# Mutating a minibinder against an ArsR family regulator

The target is an ArsR family transcriptional regulator from Coprothermobacter.

Target sequence: MSDYSNEQLLKDEMLVCNLADFFDIFGDTSRIKILLALHDKSLPVSSIAELTGLSASAVSHHLSLLRGRRVVKVERKGKYRVYELDDDHVSSVLKMAISHIQEVK

Starting binder, 72 residues: SDEDDNEYLEELIRFELRFVRKNGSTAEAAEFFIRFIKSEIREMGIREPSEELLALMEEYRELIERIKRAEQ

A model of the two together, with the target as the first chain:
């Protein structure tokens, strides 16, 4: 993997747009709650709804968006369709953001 | 199994019916939910939804109609 200079990053318009789109995922309170509920867990829609206090319709709407963006994935586990974070990068971003917010106190 | 797959969706619709009856909803959100259920039926490979699943979907559609009338 090549290292990018700041000038190369700024000129990569596709990367900048994709970064903005990625961070938009985190700009919704309901989506943050869903992502936190899925931290190190695989859960069906109803369990996410119970933990977050959202309706199943609201949870399913956000999960469809997140799945289309490859932030979450769905797998079959017994009779359930369970959701989980697609990889560790989303979890790492959340951890870093939480750490930053707690330092600013 | 198909029985387990139907039961999963039946339980999900029951959860949502209870939630919406208690807390309300919008027609848009409720219509998305029924489309989500249809998509799940397709993705899970359910060829013949159970009688109970179909009845719950119809019960939810009736709830959607009540929400639409209240919004007019």
């Amino acid at each position: 993997m090549s290292d990018y200079s700041n000038e190369q990053l700024l000129k990569d318009e596709m990367l900048v747009c994709n970064l903005a789109d990625f961070f938009d995922i985190f700009g919704d309170t309901s989506r943050i709650k869903i992502l936190l509920a899925l931290h190190d867990k695989s859960l069906p829609v109803s369990s996410i709804a119970e933990l977050t206090g959202l309706s199943a319709s609201a949870v399913s709407h956000h999960l469809s968006l997140l799945r289309g963006r490859r932030v979450v994935k769905v797998e079959r586990k017994g009779k359930y369709r369970v959701y989980e974070l697609d990889d560790d990068h989303v979890s790492s971003v959340l951890k870093m953001a939480i750490s930053h917010i707690q330092e600013v106190k | 199994s198909d029985e387990d797959d139907n039961e999963y969706l039946e339980e999900l619709i029951r959860f949502e019916l209870r939630f919406v009856r208690k807390n309300g909803s919008t027609a848009e959100a409720a219509e998305f939910f029924i489309r989500f259920i249809k998509s799940e039926i397709r993705e899970m490979g359910i060829r013949e939804p159970s009688e109970e699943l179909l009845a719950l979907m119809e019960e939810y559609r009736e709830l959607i109609e009540r929400i639409k009338r209240a919004e007019q």

All structures and effects here are computed, not measured by experiment.

## The first helix and its partners on the second

True or false: with F15K and F19M, the binder is predicted to bind less well than the starting design.

Result: True, far less well. In the binder's first helix, F15 lies against target S46, A49, E50 and A56, and F19 against L54 and S55. The variant cannot be placed reliably, perhaps because flexible chains replace two flat, nonpolar rings.

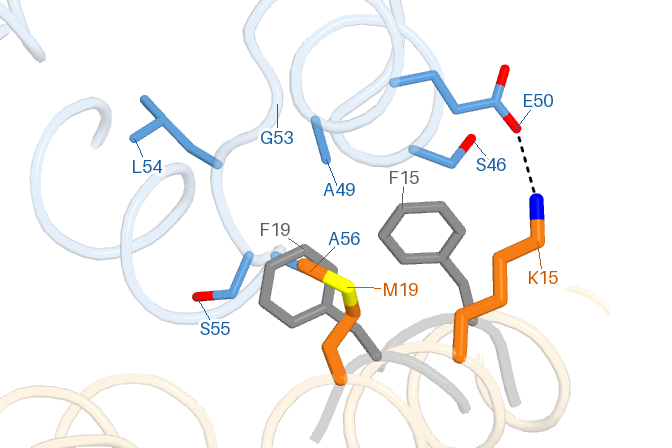
F15K and F19M near target S46, A49, E50 and G53 to A56, with old side chains gray, new ones orange and target residues blue. These views use one predicted model apiece and draw its polar contacts as dashes; some don't hold up in repeat predictions, and the text doesn't count them.

Is the D5S variant a predicted improvement over the starting design?

Result: Yes, an improvement, and it becomes the running best. Early in the first helix, a salt bridge to target R76 becomes a hydrogen bond, and binder Y8 gains contact with target K79. The smaller serine may let this end settle better.

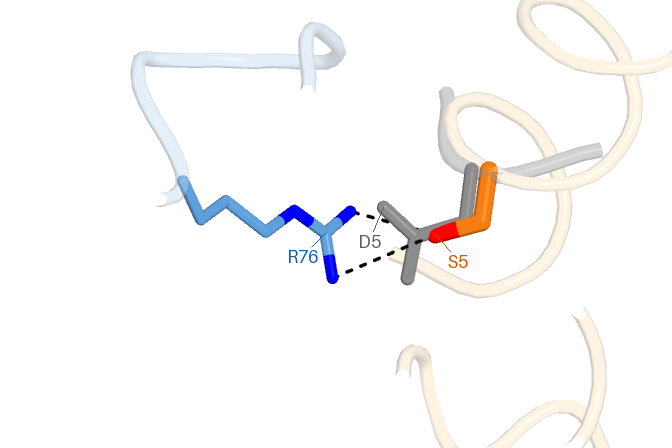
D5S beside target R76.

Do F15Y and E40S make this a better binder in the model?

Result: No, a far worse one. Y15 hydrogen-bonds to the backbone of target A49 and L54 but leaves S46 and A56. On the second helix, S40 only grazes target R81, where E40 forms a salt bridge. Binder S5 and Y8 also lose hydrogen bonds. Either mutation could be responsible.

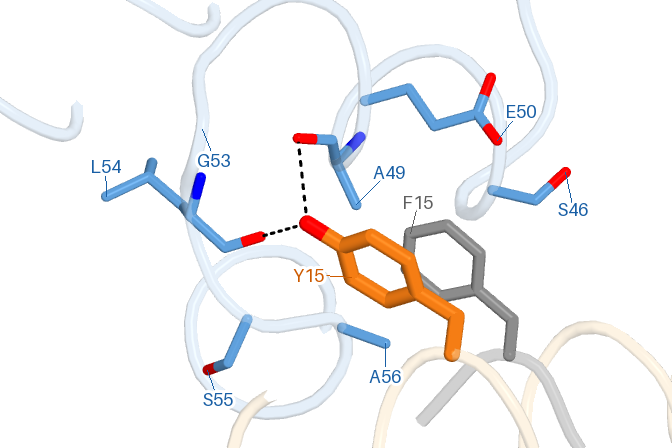
F15Y near target S46, A49, E50 and G53 to A56.

Could you say whether, after Y8F and E16D, the binder is expected to attach better?

Result: No, far less well. Binder Y8 touches target K79, Y80 and R81 and hydrogen-bonds to the R81 backbone, whereas F8, lacking the hydroxyl, keeps only Y80. D16 retains E16's hydrogen bonds to target A56 and S57, but the binder shifts, possibly to accommodate the shorter acid.

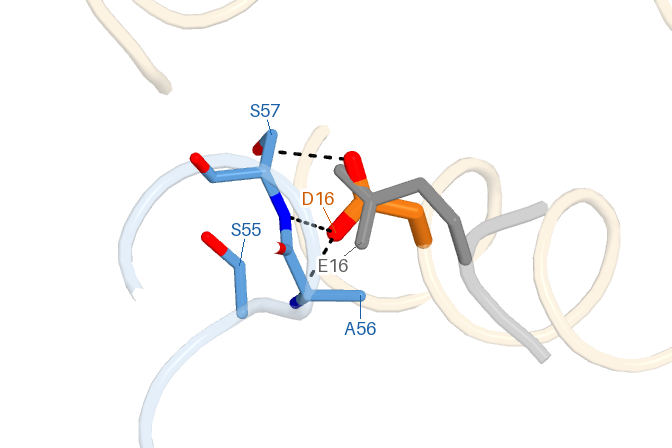
E16D beside target S55, A56 and S57.

True or false: Y8F with F36K lowers predicted binding relative to the running best.

Result: True, by a wide margin, and no dependable placement emerges. Besides removing Y8's hydroxyl, this pair puts a charge where the second helix's F36 rests against target V45 and S60, a spot that probably prefers a nonpolar group.

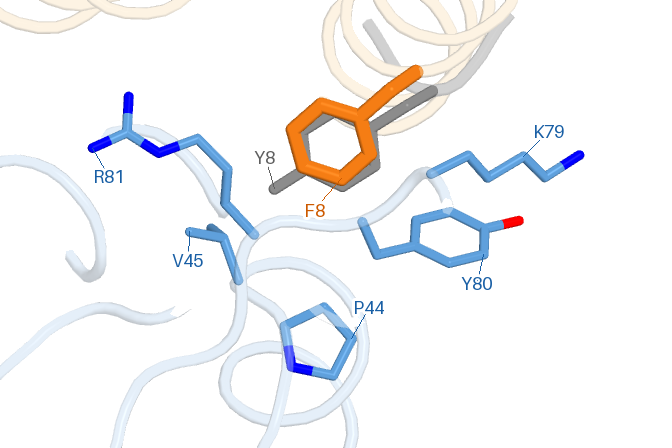
Y8F near target P44, V45, K79, Y80 and R81.

Is the variant with E16R and E43R a predicted improvement?

Result: No, a big step backward, with its position on the target uncertain. Binder E16 accepts hydrogen bonds from the backbone of target A56 and S57, at the start of a helix where negative charge is usually welcome. Binder E43 forms salt bridges with target R67 and R81. Arginine plausibly suits neither site.

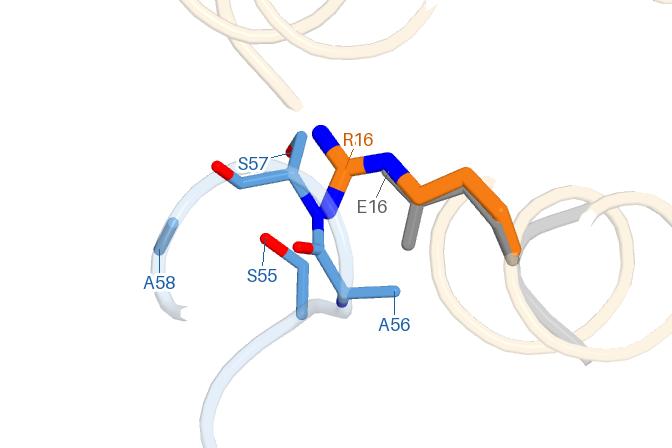
E16R, overlaid on the earlier design's pose, near target S55 to A58.

Do E16Y and F36S make a better binder, as modelled?

Result: No, a much worse one, again with no trustworthy arrangement. Tyrosine lacks the carboxylate that meets target A56 and S57, and serine is probably too small to cover V45 and S60.

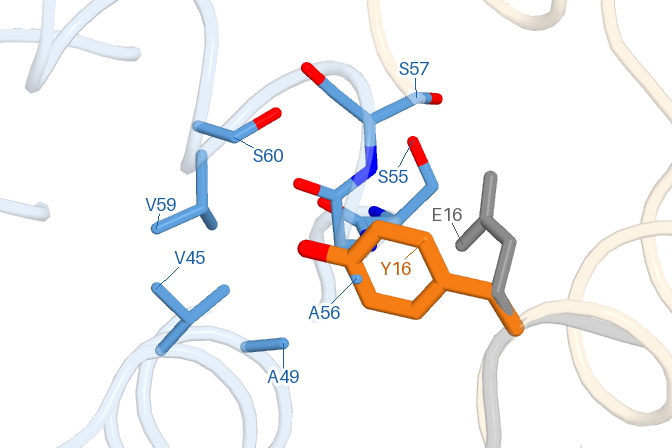
E16Y, overlaid on the earlier design's pose, near target V45, A49, S55 to S57, V59 and S60.

## Around the rim of the interface

Could you tell whether R47E and Y60F leave the binder attaching better in the prediction?

Result: Yes, it attaches better, and both mutations carry forward. Binder position 47, in a loop, has no lasting target contact either way, and position 60, in the third helix, gives up a faint touch on target S57. Binder E16 gains target S55 while F19 loses G53. These small changes do not explain the gain.

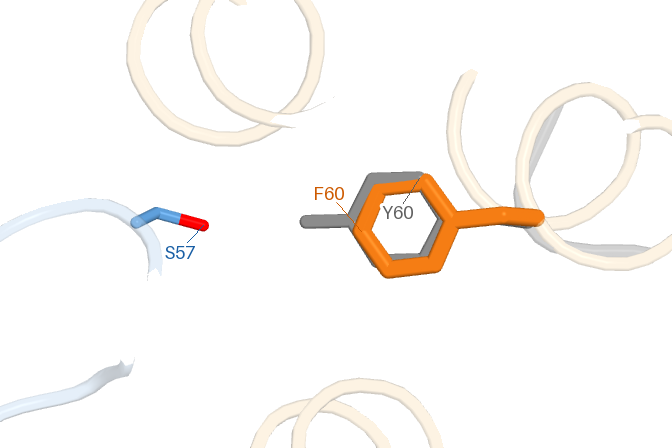
Y60F near target S57.

True or false: with F19W and E40Y, the binder's computed binding falls below the running best.

Result: True, far below. W19 touches target L54 and S55 just as F19 does. Y40 trades the salt bridge with target R81 for hydrogen bonds to the K79 and R81 backbone. Binder Y8 loses its own bond to that R81 backbone and engages target S46, suggesting that the tyrosines compete.

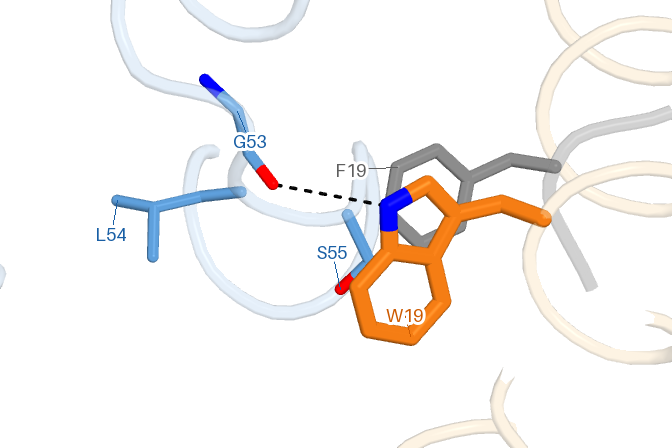
F19W beside target G53, L54 and S55.

Is the variant with D2E and V20I an improvement in predicted binding?

Result: Yes, and it is the new running best. Neither first-helix position holds a steady contact with the target before or after, and binder L12 loses touch with target S46. Both new residues favor helices more than the old ones, which might help, but the contacts offer no explanation.

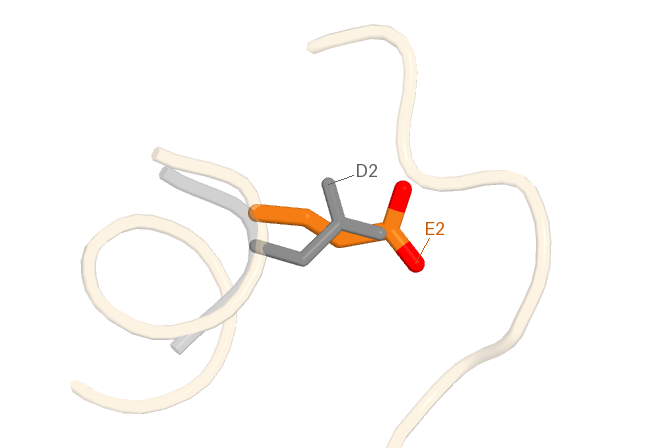
D2E, with no target residue close enough to draw.

## The middle of the first helix

Do E11D and E16Y make this a better binder, by prediction?

Result: No, a far worse one. D11 preserves the salt bridge to target K79. Y16 still leans on target A56 and S57 but makes none of glutamate's hydrogen bonds, and binder F19 loses target L54. Although the backbone of binder A29 gains a bond to S57, position 16 is the likelier culprit.

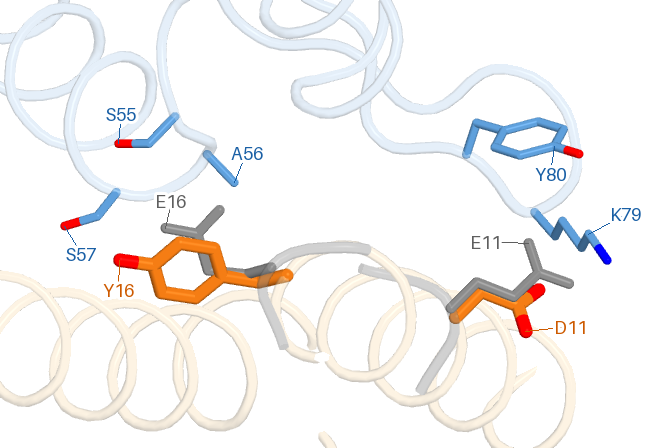
E16Y and E11D near target S55 to S57, K79 and Y80.

Would you say the binder is expected to attach better after S1D and E16W?

Result: No, much less well, and the model cannot settle on a placement. Binder S1 bonds to target R76 through its backbone, which aspartate could also do in principle. Swapping E16's carboxylate for a bulky ring at target A56 and S57 seems the greater disruption.

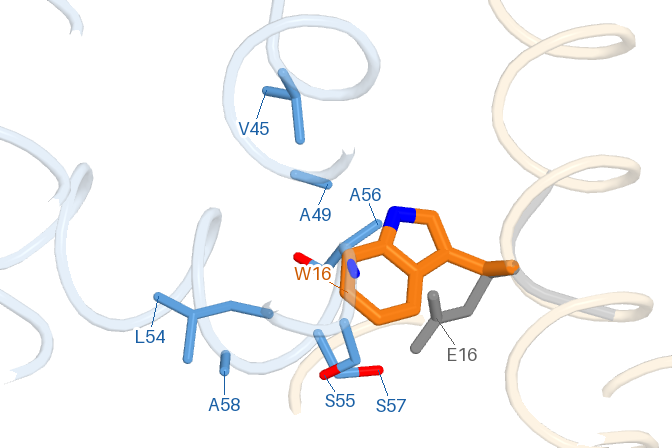
E16W, overlaid on the earlier design's pose, near target V45, A49 and L54 to A58.

True or false: with F15E, the binder is predicted to bind less well than the running best.

Result: True, far less well. This mutation alone is enough to leave the complex uncertain. Glutamate probably covers target A49 and A56 poorly, and it brings negative charge close to target E50.

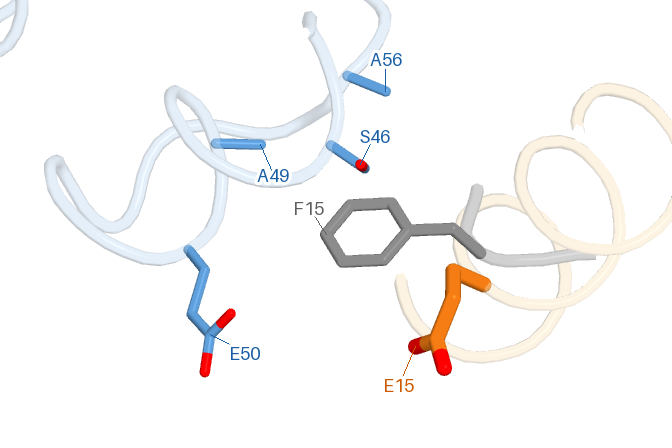
F15E near target S46, A49, E50 and A56.

Is the variant with F15N and M44Q a computed improvement?

Result: No, a large step backward, without a reliable binding position. Polar amides replace both the ring over target A49 and A56 and the second-helix methionine lying along target R81. The effects cannot be separated, but they fit a need for nonpolar bulk at binder position 15.

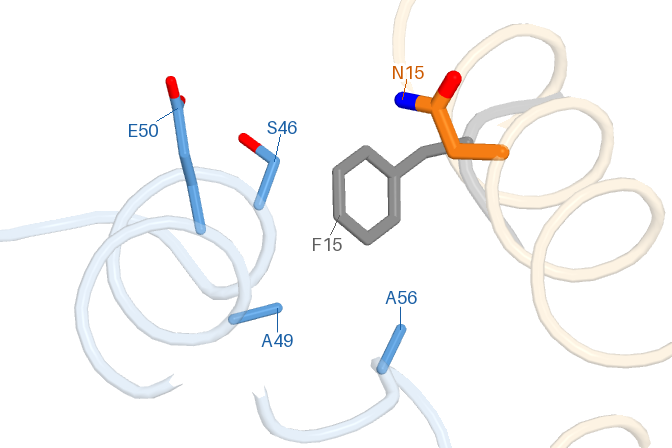
F15N near target S46, A49, E50 and A56.

## The second helix and the target's strands

Does E40Y by itself make a better binder in the model?

Result: No, a far worse one. Y40 bonds to the backbone of target K79 and R81 and touches Y80, but the salt bridge is gone. Binder Y8 leaves target K79 and engages S46, while S1 and S5 release target R76. The new bonds apparently fail to repay these losses, so the earlier drop need not have involved F19W.

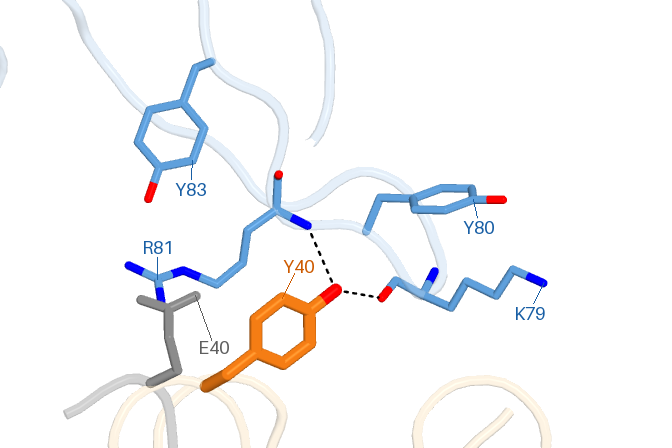
E40Y near target K79, Y80, R81 and Y83.

Could you say whether S5D and F36Y are predicted to help the binder attach?

Result: No, it attaches far less well. D5 restores the salt bridge to target R76, and binder Y8 loses target K79, reversing the changes seen with D5S. Y36 stays against target V45 and S60 and adds a hydrogen bond to Y83. The reversal may explain part of the drop, leaving the hydroxyl's own effect unknown.

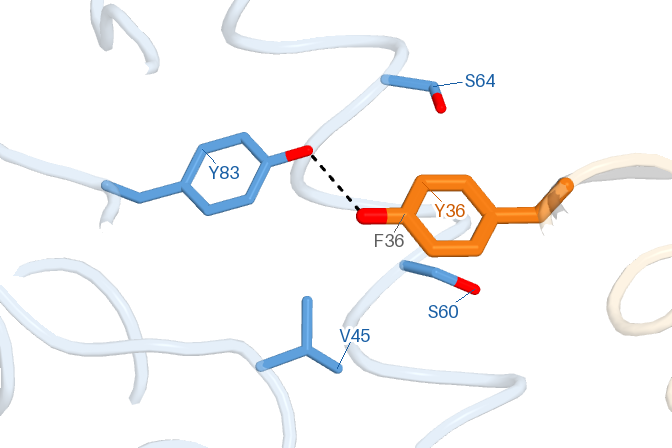
F36Y near target V45, S60, S64 and Y83.

True or false: with E40Q, predicted binding is weaker than for the running best.

Result: True, it is weaker, though the drop is smaller than with tyrosine. Q40 touches target R81 and hydrogen-bonds to it, but forms no salt bridge, and binder Y8 loses target K79. Since glutamine nearly matches glutamate in shape, the charge itself appears to matter.

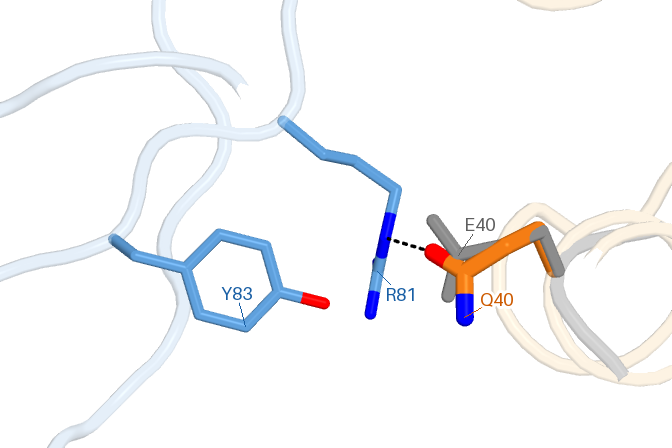
E40Q beside target R81 and Y83.

## The whole interface

The best design overall carries D2E, D5S, V20I, R47E and Y60F. It is predicted to bind far better than the start, with a confidently modelled interface.

Final sequence: SEEDSNEYLEELIRFELRFIRKNGSTAEAAEFFIRFIKSEIREMGIEEPSEELLALMEEFRELIERIKRAEQ

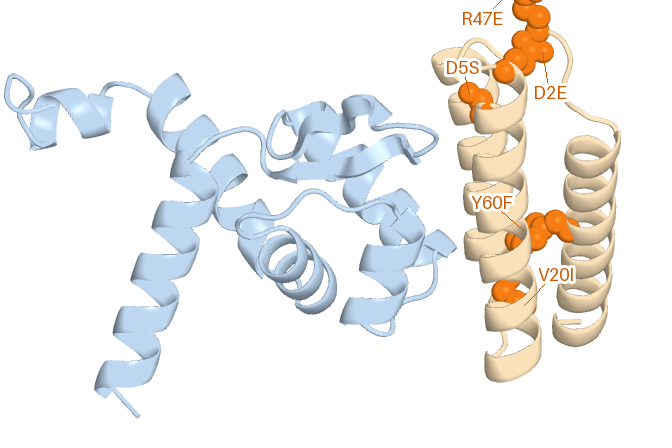
The final complex, with the target pale blue, the binder pale orange and side chains that differ from the start as orange spheres.

What does this target want from a binder? The predictions favor phenylalanine at binder position 15, over target A49 and A56, and glutamate at 40, paired with target R81. Single mutations support both, as they do serine over aspartate at 5, beside target R76.

Paired mutations suggest, less firmly, keeping E16 at the backbone of target A56 and S57, Y8 along K79 to R81, and F36 against V45 and S60. In the model, binder L12, F19, F32, F33 and M44 add nonpolar contact, while E11 and E43 meet the target's positive charges.

The predictions argue against charged or polar replacements at 15, rings or positive charge at 16, and removing the acid at 40. An extra hydrogen bond is no guarantee of progress when neighboring contacts are lost. The predicted gains come from the interface's edge and beyond, with its central residues left intact.